# An antibody Fv against ferrous iron transport protein A

The surface this antibody covers on ferrous iron transport protein A from Saprospirales has a mixed character. A largely nonpolar patch, formed where a helix, a strand and a loop meet, adjoins a region rich in arginine and the protein's C-terminal tryptophan.

Target sequence: MNTLTTTTAFKGVVSSTPPNNIISHFTNDQVAGKLMSMGVLPGSRIELIRKAPLGGGWYVRVDRQIIALRKEELDCIVTQKW

Starting Fv: VH: EVQLVQSGAEVKKPGASVKVSCKASGYSFKYREMHWVRQAPGQGLEWIGYIIPHYGFTTYRRKFQGRVTMTADTSTSTVYMELSSLRSEDTAVYYCARLYNPSAALDYWGQGTLVTVSS VL: DVQVTQSPSSLSASVGDRVTITCRSSQSALDYNGKNLLSWYLHKPGKAPQLLIYEASNRASGVPDRFSGSGSGTDFTLTISSLQPEDFATYYCQQYDNQKITFGQGTKVEIK

Computed backbone of the complex, before any changes:
């Protein structure tokens, strides 16, 4: 299983096309509780869209929503290739 | 092969509680949603809620909030659904079912557990 | 909350008949990938429900091709092209939205 890795600097456009990653689990249970309450769940599809301005986080697509996640939150997401 | 095997039938008095088990095998249990669905005599299927076993994360239908508790034991690959303050209208067959997340479909179901609430 | 309404509530049919059941939702079932997260189930007394159709139109493994699903958004149809004796059952549609499952009220298909 792969830890979801942030793509820094957007060298080349980050594509929304396959392969899409499916969230397997989280490495920090307190972060997991927050993420699951927001609808970021094991089994959710996640896609990195772009780094937020000033480096504070990332915009990601999770299932039916686009949300901003901090790098610390992203680093806790473990994915498996679809 | 995926299997969901539930505990046996129960007869309870009003006001009591019941705890139904569902033992899973044949798949990666601990991060997958396990749902509970019931059917009372003459009624349709009614969703109760789900649990993600490893996290103990639950979502319950509002109707059952405060009366239902779902738990899991990852060492035995078993989920439990406890319903308290039983009434006669809680008489139903209770099913566990696994969600196939990419399609959001309940693809494997337990055999069902009849819970009868009578005075 | 999402409301899912099936029509008809019941019907009587003979073996060989074409049967059509509809499902209407108060909220679109489309996800970001253009998939309709709507499923159909068959349920007989004394047995567990059986998945027939997922993603509106895909037959689950082992389901005969007389069962077909169609529709998108809020309106969906299950069709049984030639009803067989084993098809007399209650059929449910199901939508998944915001981590919650909603079933339709069911459609009972009875022998005429």
């Amino acid at each position: 299983m792969n830890t979801l890795t942030t793509t820094t600097a957007f060298k080349g456009v980050v594509s929304s096309t396959p392969p899409n990653n499916i969230i397997s689990h989280f490495t920090n249970d307190q972060v997991a509780g927050k993420l699951m309450s927001m609808g970021v769940l094991p089994g959710s599809r996640i896609e990195l869209i772009r780094k937020a301005p000033l480096g504070g986080g990332w915009y990601v697509r999770v299932d039916r929503q686009i949300i901003a996640l901090r790098k610390e939150e992203l680093d806790c997401i473990v994915t498996q290739k679809w | 092969e995926v299997q969901l095997v539930q505990s046996g039938a129960e007869v309870k008095k009003p006001g009591a509680s019941v705890k139904v088990s569902c033992k899973a095998s044949g798949y990666s249990f601990k991060y997958r949603e396990m749902h509970w669905v019931r059917q009372a005599p003459g009624q349709g299927l009614e969703w109760i809620g789900y649990i993600i076993p490893h996290y103990g994360f639950t979502t319950y239908r509002r109707k059952f909030q405060g009366r239902v508790t779902m738990t899991a034991d990852t060492s035995t690959s078993t989920v439990y659904m406890e319903l308290s303050s039983l009434r006669s209208e809680d008489t139903a067959v209770y099913y566990c079912a696994r969600l196939y997340n990419p399609s959001a479909a309940l693809d494997y179901w337990g055999q069902g557990t009849l819970v009868t609430v009578s005075s | 909350d999402v409301q899912v309404t099936q029509s008809p509530s019941s019907l009587s049919a003979s073996v060989g008949d074409r049967v059509t059941i509809t499902c209407r939702s108060s909220q679109s079932a489309l996800d970001y990938n253009g998939k309709n997260l709507l499923s159909w189930y068959l349920h007989k007394p004394g047995k567990a429900p059986q998945l027939l159709i997922y993603e509106a139109s895909n037959r689950a493994s082992g389901v005969p091709d007389r069962f077909s699903g169609s529709g998108s958004g809020t309106d969906f149809t299950l069709t049984i092209s030639s009803l067989q004796p084993e098809d007399f059952a209650t059929y449910y549609c199901q939508q998944y939205d915001n981590q919650k499952i909603t079933f339709g009220q069911g459609t009972k298909v009875e022998i005429k």

All structures and binding effects described here are inferred by computation, not measured. Binder residues carry the prefix H: for the heavy chain or L: for the light chain, and target residues have none. Numbering is sequential along each chain. Each round edits the best design so far, which is replaced only by a variant predicted to bind better.

## CDR-L3 and the heavy-chain loops

Round 1 makes the edit L:I101F, and the variant is predicted to bind much like the starting design. Neither isoleucine nor phenylalanine keeps up a contact with the target from this CDR-L3 position. Elsewhere H:P102 and L:E55 pick up contacts with R45, to no clear benefit. The edit is not kept.

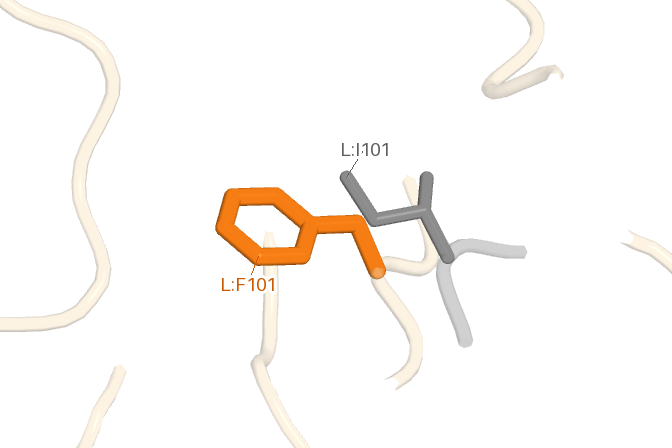
L:I101F is shown with the old side chain in gray and the new in orange; target residues, blue in close-ups, lie too far away to be drawn here. Here and below, any dashes link polar atoms that lie close in one sampled model; the description keeps to bonds found in a majority of the models.

When H:Y55L is introduced in round 2, predicted binding declines sharply. This CDR-H2 tyrosine lies against F26, A32, M36 and P42 and hydrogen bonds to the backbone of F26. Leucine is hydrophobic but has neither a broad ring nor a hydroxyl, which probably accounts for the loss, although the variant cannot be placed reliably on the target. Tyrosine stays.

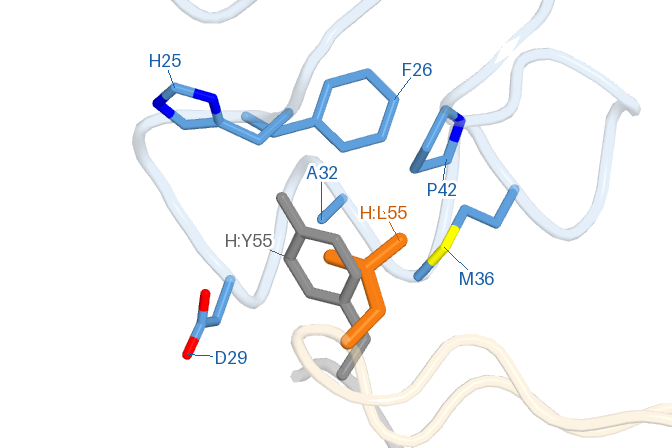
H:Y55L is laid onto the earlier design's pose, beside target residues F26, A32, M36 and P42.

In round 3, the binder bearing H:N101Y is predicted to outperform the best design so far. Asparagine at this CDR-H3 position rests only against G43. In a shifted pose, tyrosine spans P42, G43 and W82 and makes a backbone hydrogen bond to R45, while L:Y32 and L:Q99 gain contacts with D63. Glycine leaves the target's backbone exposed, and a flat ring plausibly covers it better than a small amide. The edit is carried forward.

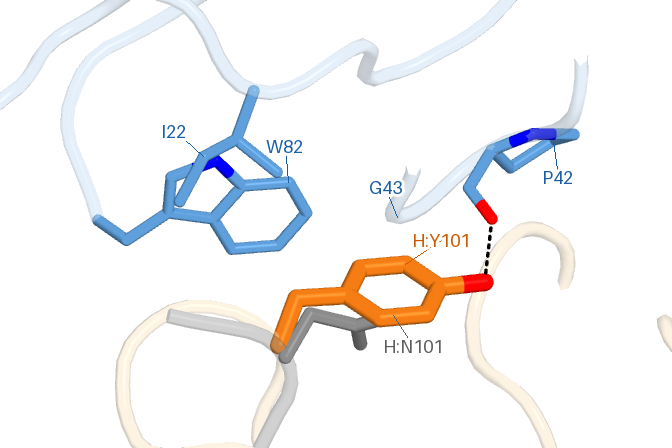
H:N101Y is shown near target residues I22, P42, G43 and W82, with the old binder laid onto the new pose.

## The CDR1 loops and their neighbors

For the L:Y32R variant of round 4, the computed strength of binding shrinks. The CDR-L1 tyrosine lies against R61 and D63. Arginine forms a salt bridge with E47 as the pose shifts, but it also brings its positive charge up against R61. Repulsion and the loss of the ring may together outweigh the new ion pair, and the edit is dropped.

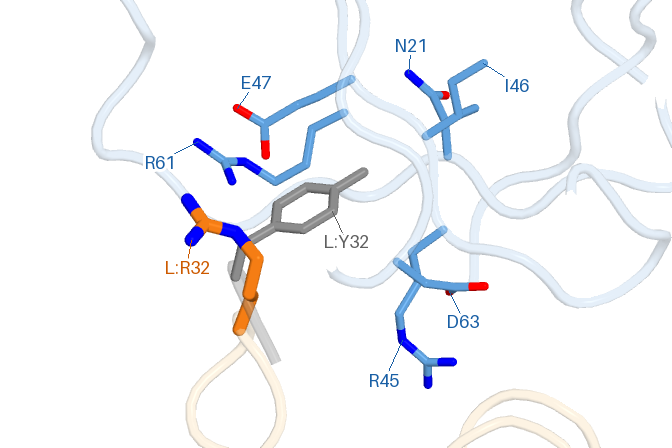
L:Y32R is shown among target residues R45, E47, R61 and D63.

In round 5's H:Y31T/L:N33D variant, modelled recognition of the target is far poorer than in the best design so far. Beforehand, H:Y31 in CDR-H1 leans on H25, while L:N33 in CDR-L1 touches P19 and hydrogen bonds to N21. One edit removes a ring and the other turns an amide into a charged group. With no dependable pose and neither edit tested alone, the loss cannot be apportioned. Both are discarded.

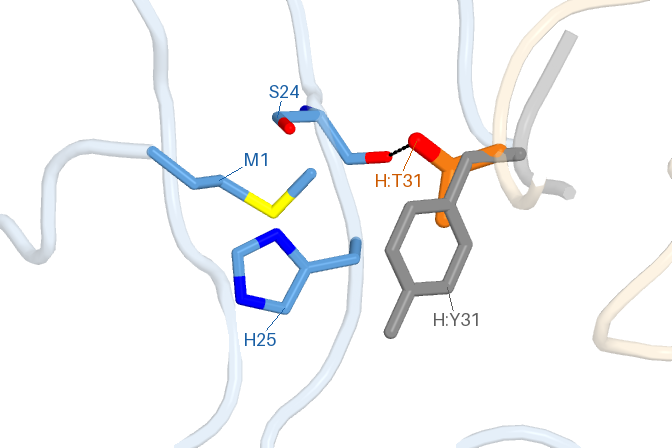
H:Y31T is shown beside target residues M1, S24 and H25.

With H:Y100L/L:Y32S, in round 6, the binder is expected to hold the target more loosely. Leucine in CDR-H3 gives up the tyrosine's contact with W82, and serine only grazes R45, R61 and D63. The pose moves, and H:Y101 and H:P102 lose their backbone hydrogen bonds to R45. Either missing ring could be responsible, and neither edit is kept.

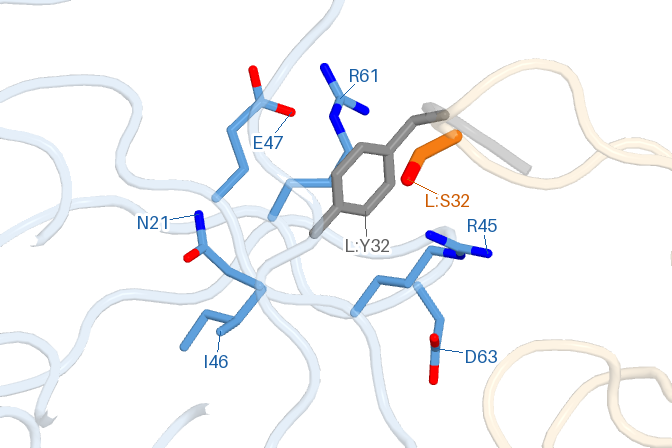
L:Y32S is shown with target residues R45, E47, R61 and D63.

When H:E33Q is introduced in round 7, predicted binding improves. Glutamate at this CDR-H1 position hardly reaches P42, whereas glutamine hydrogen bonds to its backbone. A proline backbone offers only an acceptor, its carbonyl, so the likely advantage is that an amide can donate a hydrogen bond where a carboxylate cannot. Elsewhere H:Y101 replaces H:P102 against I22, and L:Q99 loses its bond to D63. The edit is carried forward.

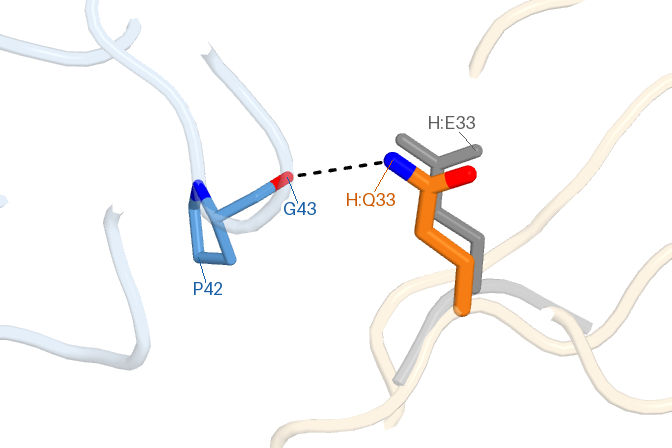
H:E33Q is shown next to target residues P42 and G43.

## The nonpolar patch and the arginines

In round 8, the binder bearing H:Y55T is predicted to fall far short of the best design so far, and its position on the target is uncertain. Threonine has a hydroxyl but is probably too short to reach the F26 backbone or cover A32, M36 and P42 as tyrosine does. Together with the leucine result, this suggests that neither aliphatic bulk nor a hydroxyl alone is enough. Tyrosine stays again.

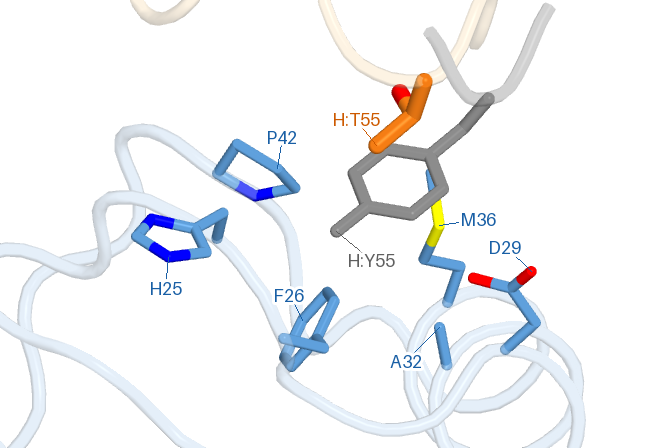
H:Y55T is shown with target residues F26, A32, M36 and P42.

For the L:L37F variant of round 9, the computed strength of binding stays about level. Leucine and phenylalanine both rest against R45 from CDR-L1, so the ring appears to do the same job. Added contacts from H:P102 to I22 and from L:Q99 to D63 make no evident difference, and leucine is retained.

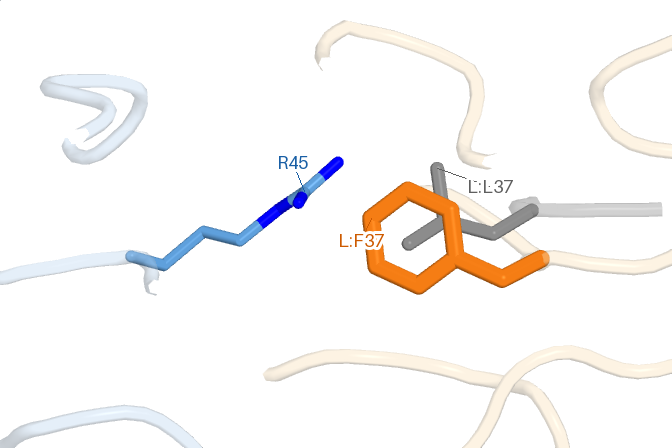
L:L37F is shown beside target residue R45.

In round 10's H:P102W/L:Q99F variant, predicted recognition is much poorer. Tryptophan in CDR-H3 preserves the proline's contact with W82 and its backbone bond to R45, and adds I22. Phenylalanine in CDR-L3 covers L41, G43 and S44 but lacks the glutamine's hydrogen bond to S44. The pose shifts, and L:Q27 leaves R64. These contacts do not readily explain so large a loss, though added bulk or a less rigid CDR-H3 might. Both edits are dropped.

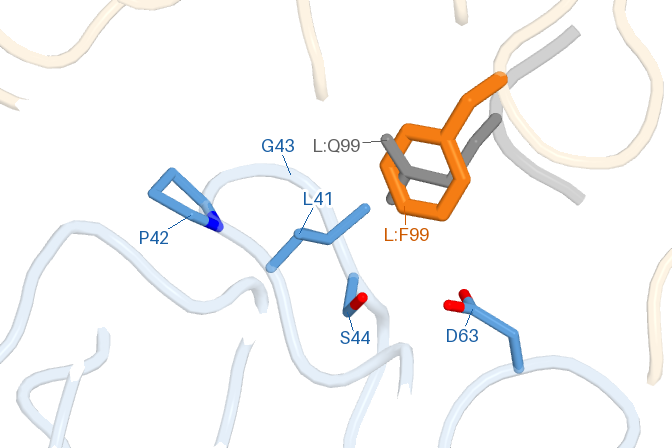
L:Q99F is shown near target residues L41, G43, S44 and D63.

With L:D97E, in round 11, the binder is expected to hold the target about as tightly as the best design so far. Either acid forms a salt bridge from CDR-L3 to R64. The longer glutamate also lies along that arginine, while L:Q27 loses touch with it. Side-chain length seems to matter little, and aspartate stays.

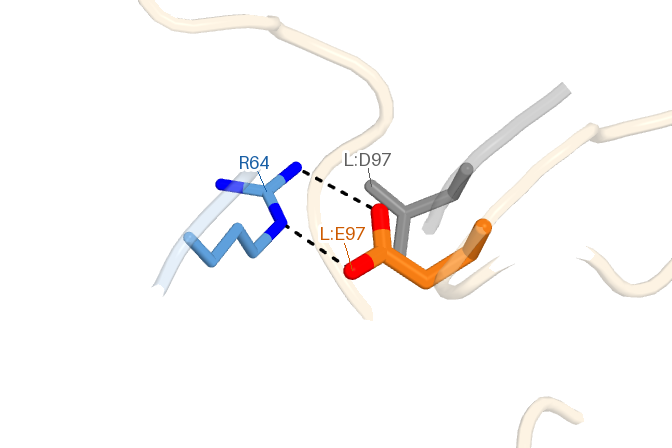
L:D97E is shown with target residue R64.

When H:Y50F/H:F57Y is introduced in round 12, modelled binding improves. The pair removes a hydroxyl from one CDR-H2 ring and adds one to another. Their contacts are unchanged and do not explain the gain: H:F50 still only brushes L41, and H:Y57 still covers M36 and L41. Elsewhere H:P102 meets I22, and L:Q99 moves its hydrogen bond from S44 to the backbone of G39. Neither edit can be credited alone, and both are carried forward.

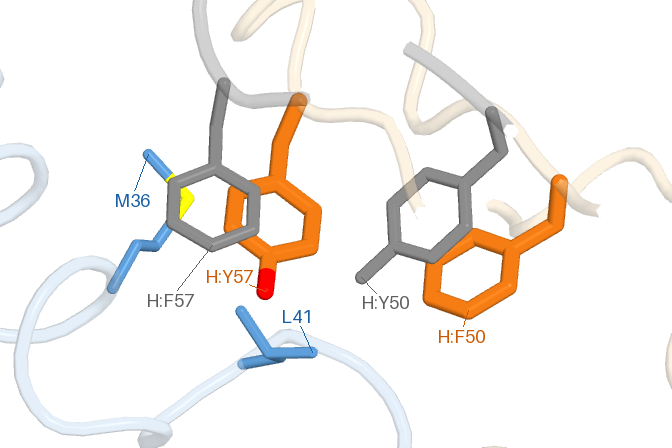
H:Y50F/H:F57Y is shown beside target residues M36 and L41.

## CDR-L1 and CDR-H3 around R45

In round 13, the binder bearing L:Y32F is predicted to surpass the best design so far. By this stage the tyrosine lies across R45, I46, E47 and R61 and hydrogen bonds to the backbone of I46. Phenylalanine gives up that bond, keeps the packing and also reaches D63. A hydroxyl must shed water to enter an interface, and its bond here may not repay that cost. The arginine and serine variants are consistent with the ring being the useful part. The edit is carried forward.

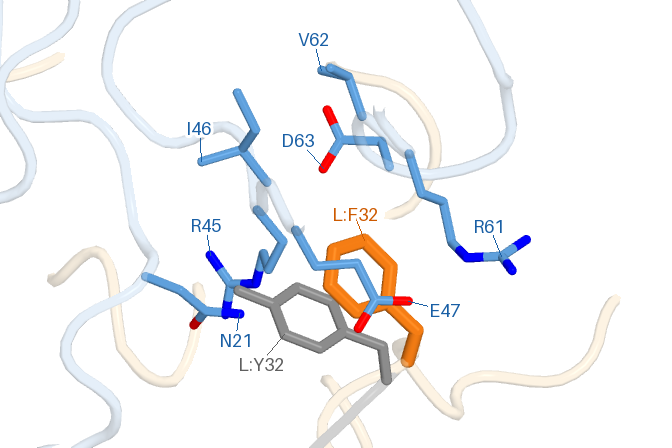
L:Y32F is shown among target residues R45, I46, E47, R61 and D63.

For the H:Y100V/H:A104P variant of round 14, the computed strength of binding falls steeply. Valine loses the tyrosine's contact with W82, while proline, like alanine, only skims R45. H:Y101 loses its contact with P42 and its backbone bond to R45, and H:H54 no longer bonds to D29. The missing ring, a proline constraining the CDR-H3 backbone, or both may unseat the loop. Neither edit is kept.

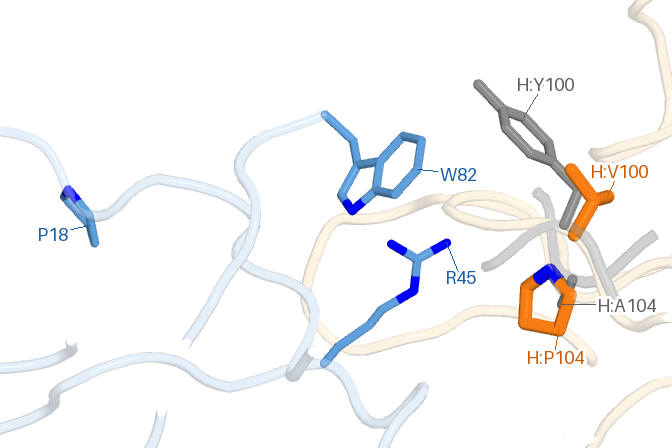
H:Y100V/H:A104P is shown with target residues P18, R45 and W82.

In round 15's H:Y101F variant, predicted recognition roughly equals that of the best design so far. Phenylalanine covers I22, P42, G43 and W82 as tyrosine does and preserves the backbone bond to R45. The gain over asparagine therefore probably comes from the ring, with little help from the hydroxyl. Tyrosine is retained.

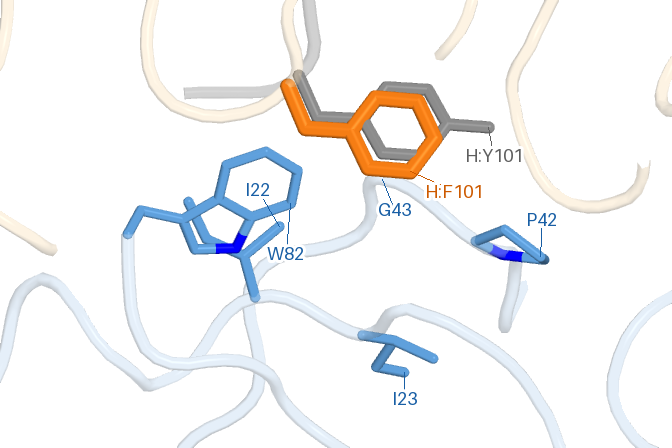
H:Y101F is shown among target residues I22, P42, G43 and W82.

With L:N33W/L:Q99V, in round 16, the binder is expected to grip the target more loosely. Tryptophan gives up the asparagine's bond to N21, bonds to E47 and occupies the surface that L:F32 covered. In the shifted pose, L:F32 moves off R45 toward R64 and Q65. Valine loses the glutamine's contacts with G39 and L41, and the bonds from H:H54 to D29 and H:Y101 to R45 also disappear. Competition between neighboring rings may contribute, but the two edits cannot be separated. Both are dropped.

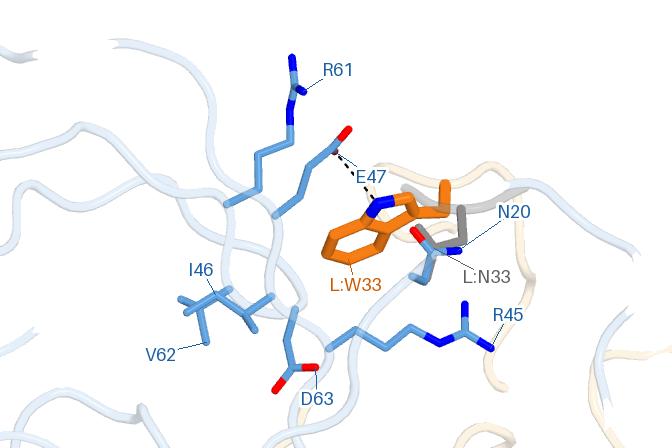
L:N33W is shown near target residues R45, I46, E47, R61 and D63.

## The whole interface

The best design overall comes from round 13. It carries H:E33Q/H:Y50F/H:F57Y/H:N101Y/L:Y32F and is predicted to bind far better than the start, with a confidently modelled interface.

Final Fv: VH: EVQLVQSGAEVKKPGASVKVSCKASGYSFKYRQMHWVRQAPGQGLEWIGFIIPHYGYTTYRRKFQGRVTMTADTSTSTVYMELSSLRSEDTAVYYCARLYYPSAALDYWGQGTLVTVSS VL: DVQVTQSPSSLSASVGDRVTITCRSSQSALDFNGKNLLSWYLHKPGKAPQLLIYEASNRASGVPDRFSGSGSGTDFTLTISSLQPEDFATYYCQQYDNQKITFGQGTKVEIK

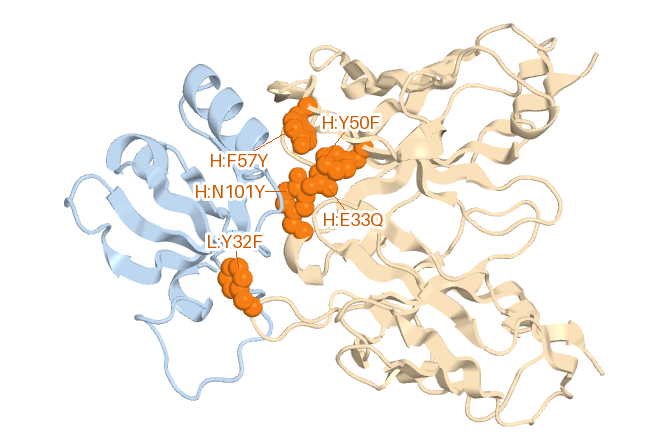
The final complex is shown with the target in pale blue, the binder in pale orange and the side chains that differ from the start as orange spheres.

The predictions favor aromatic rings at three main sites: tyrosine at H:55 against F26 and the helix, tyrosine or phenylalanine at H:101 over P42 and G43, and phenylalanine at L:32 across R45, E47 and R61. They also favor H:F50 and H:Y57 as a pair. Among polar contacts, they prefer glutamine at H:33 as a donor to the P42 backbone and accept either acid at L:97 opposite R64.

H:Y100 and H:P102 against W82, along with H:Y31, L:N33 and L:Q99, appear worth preserving, although each is changed only alongside another edit. So does the backbone bonding from CDR-H3 to R45, which is disrupted in several poorer variants. The predictions disfavor leucine or threonine at H:55 and arginine at L:32 beside R61. They also caution against adding bulk merely to touch more of the target, since variants with new tryptophans shift the pose and fare worse.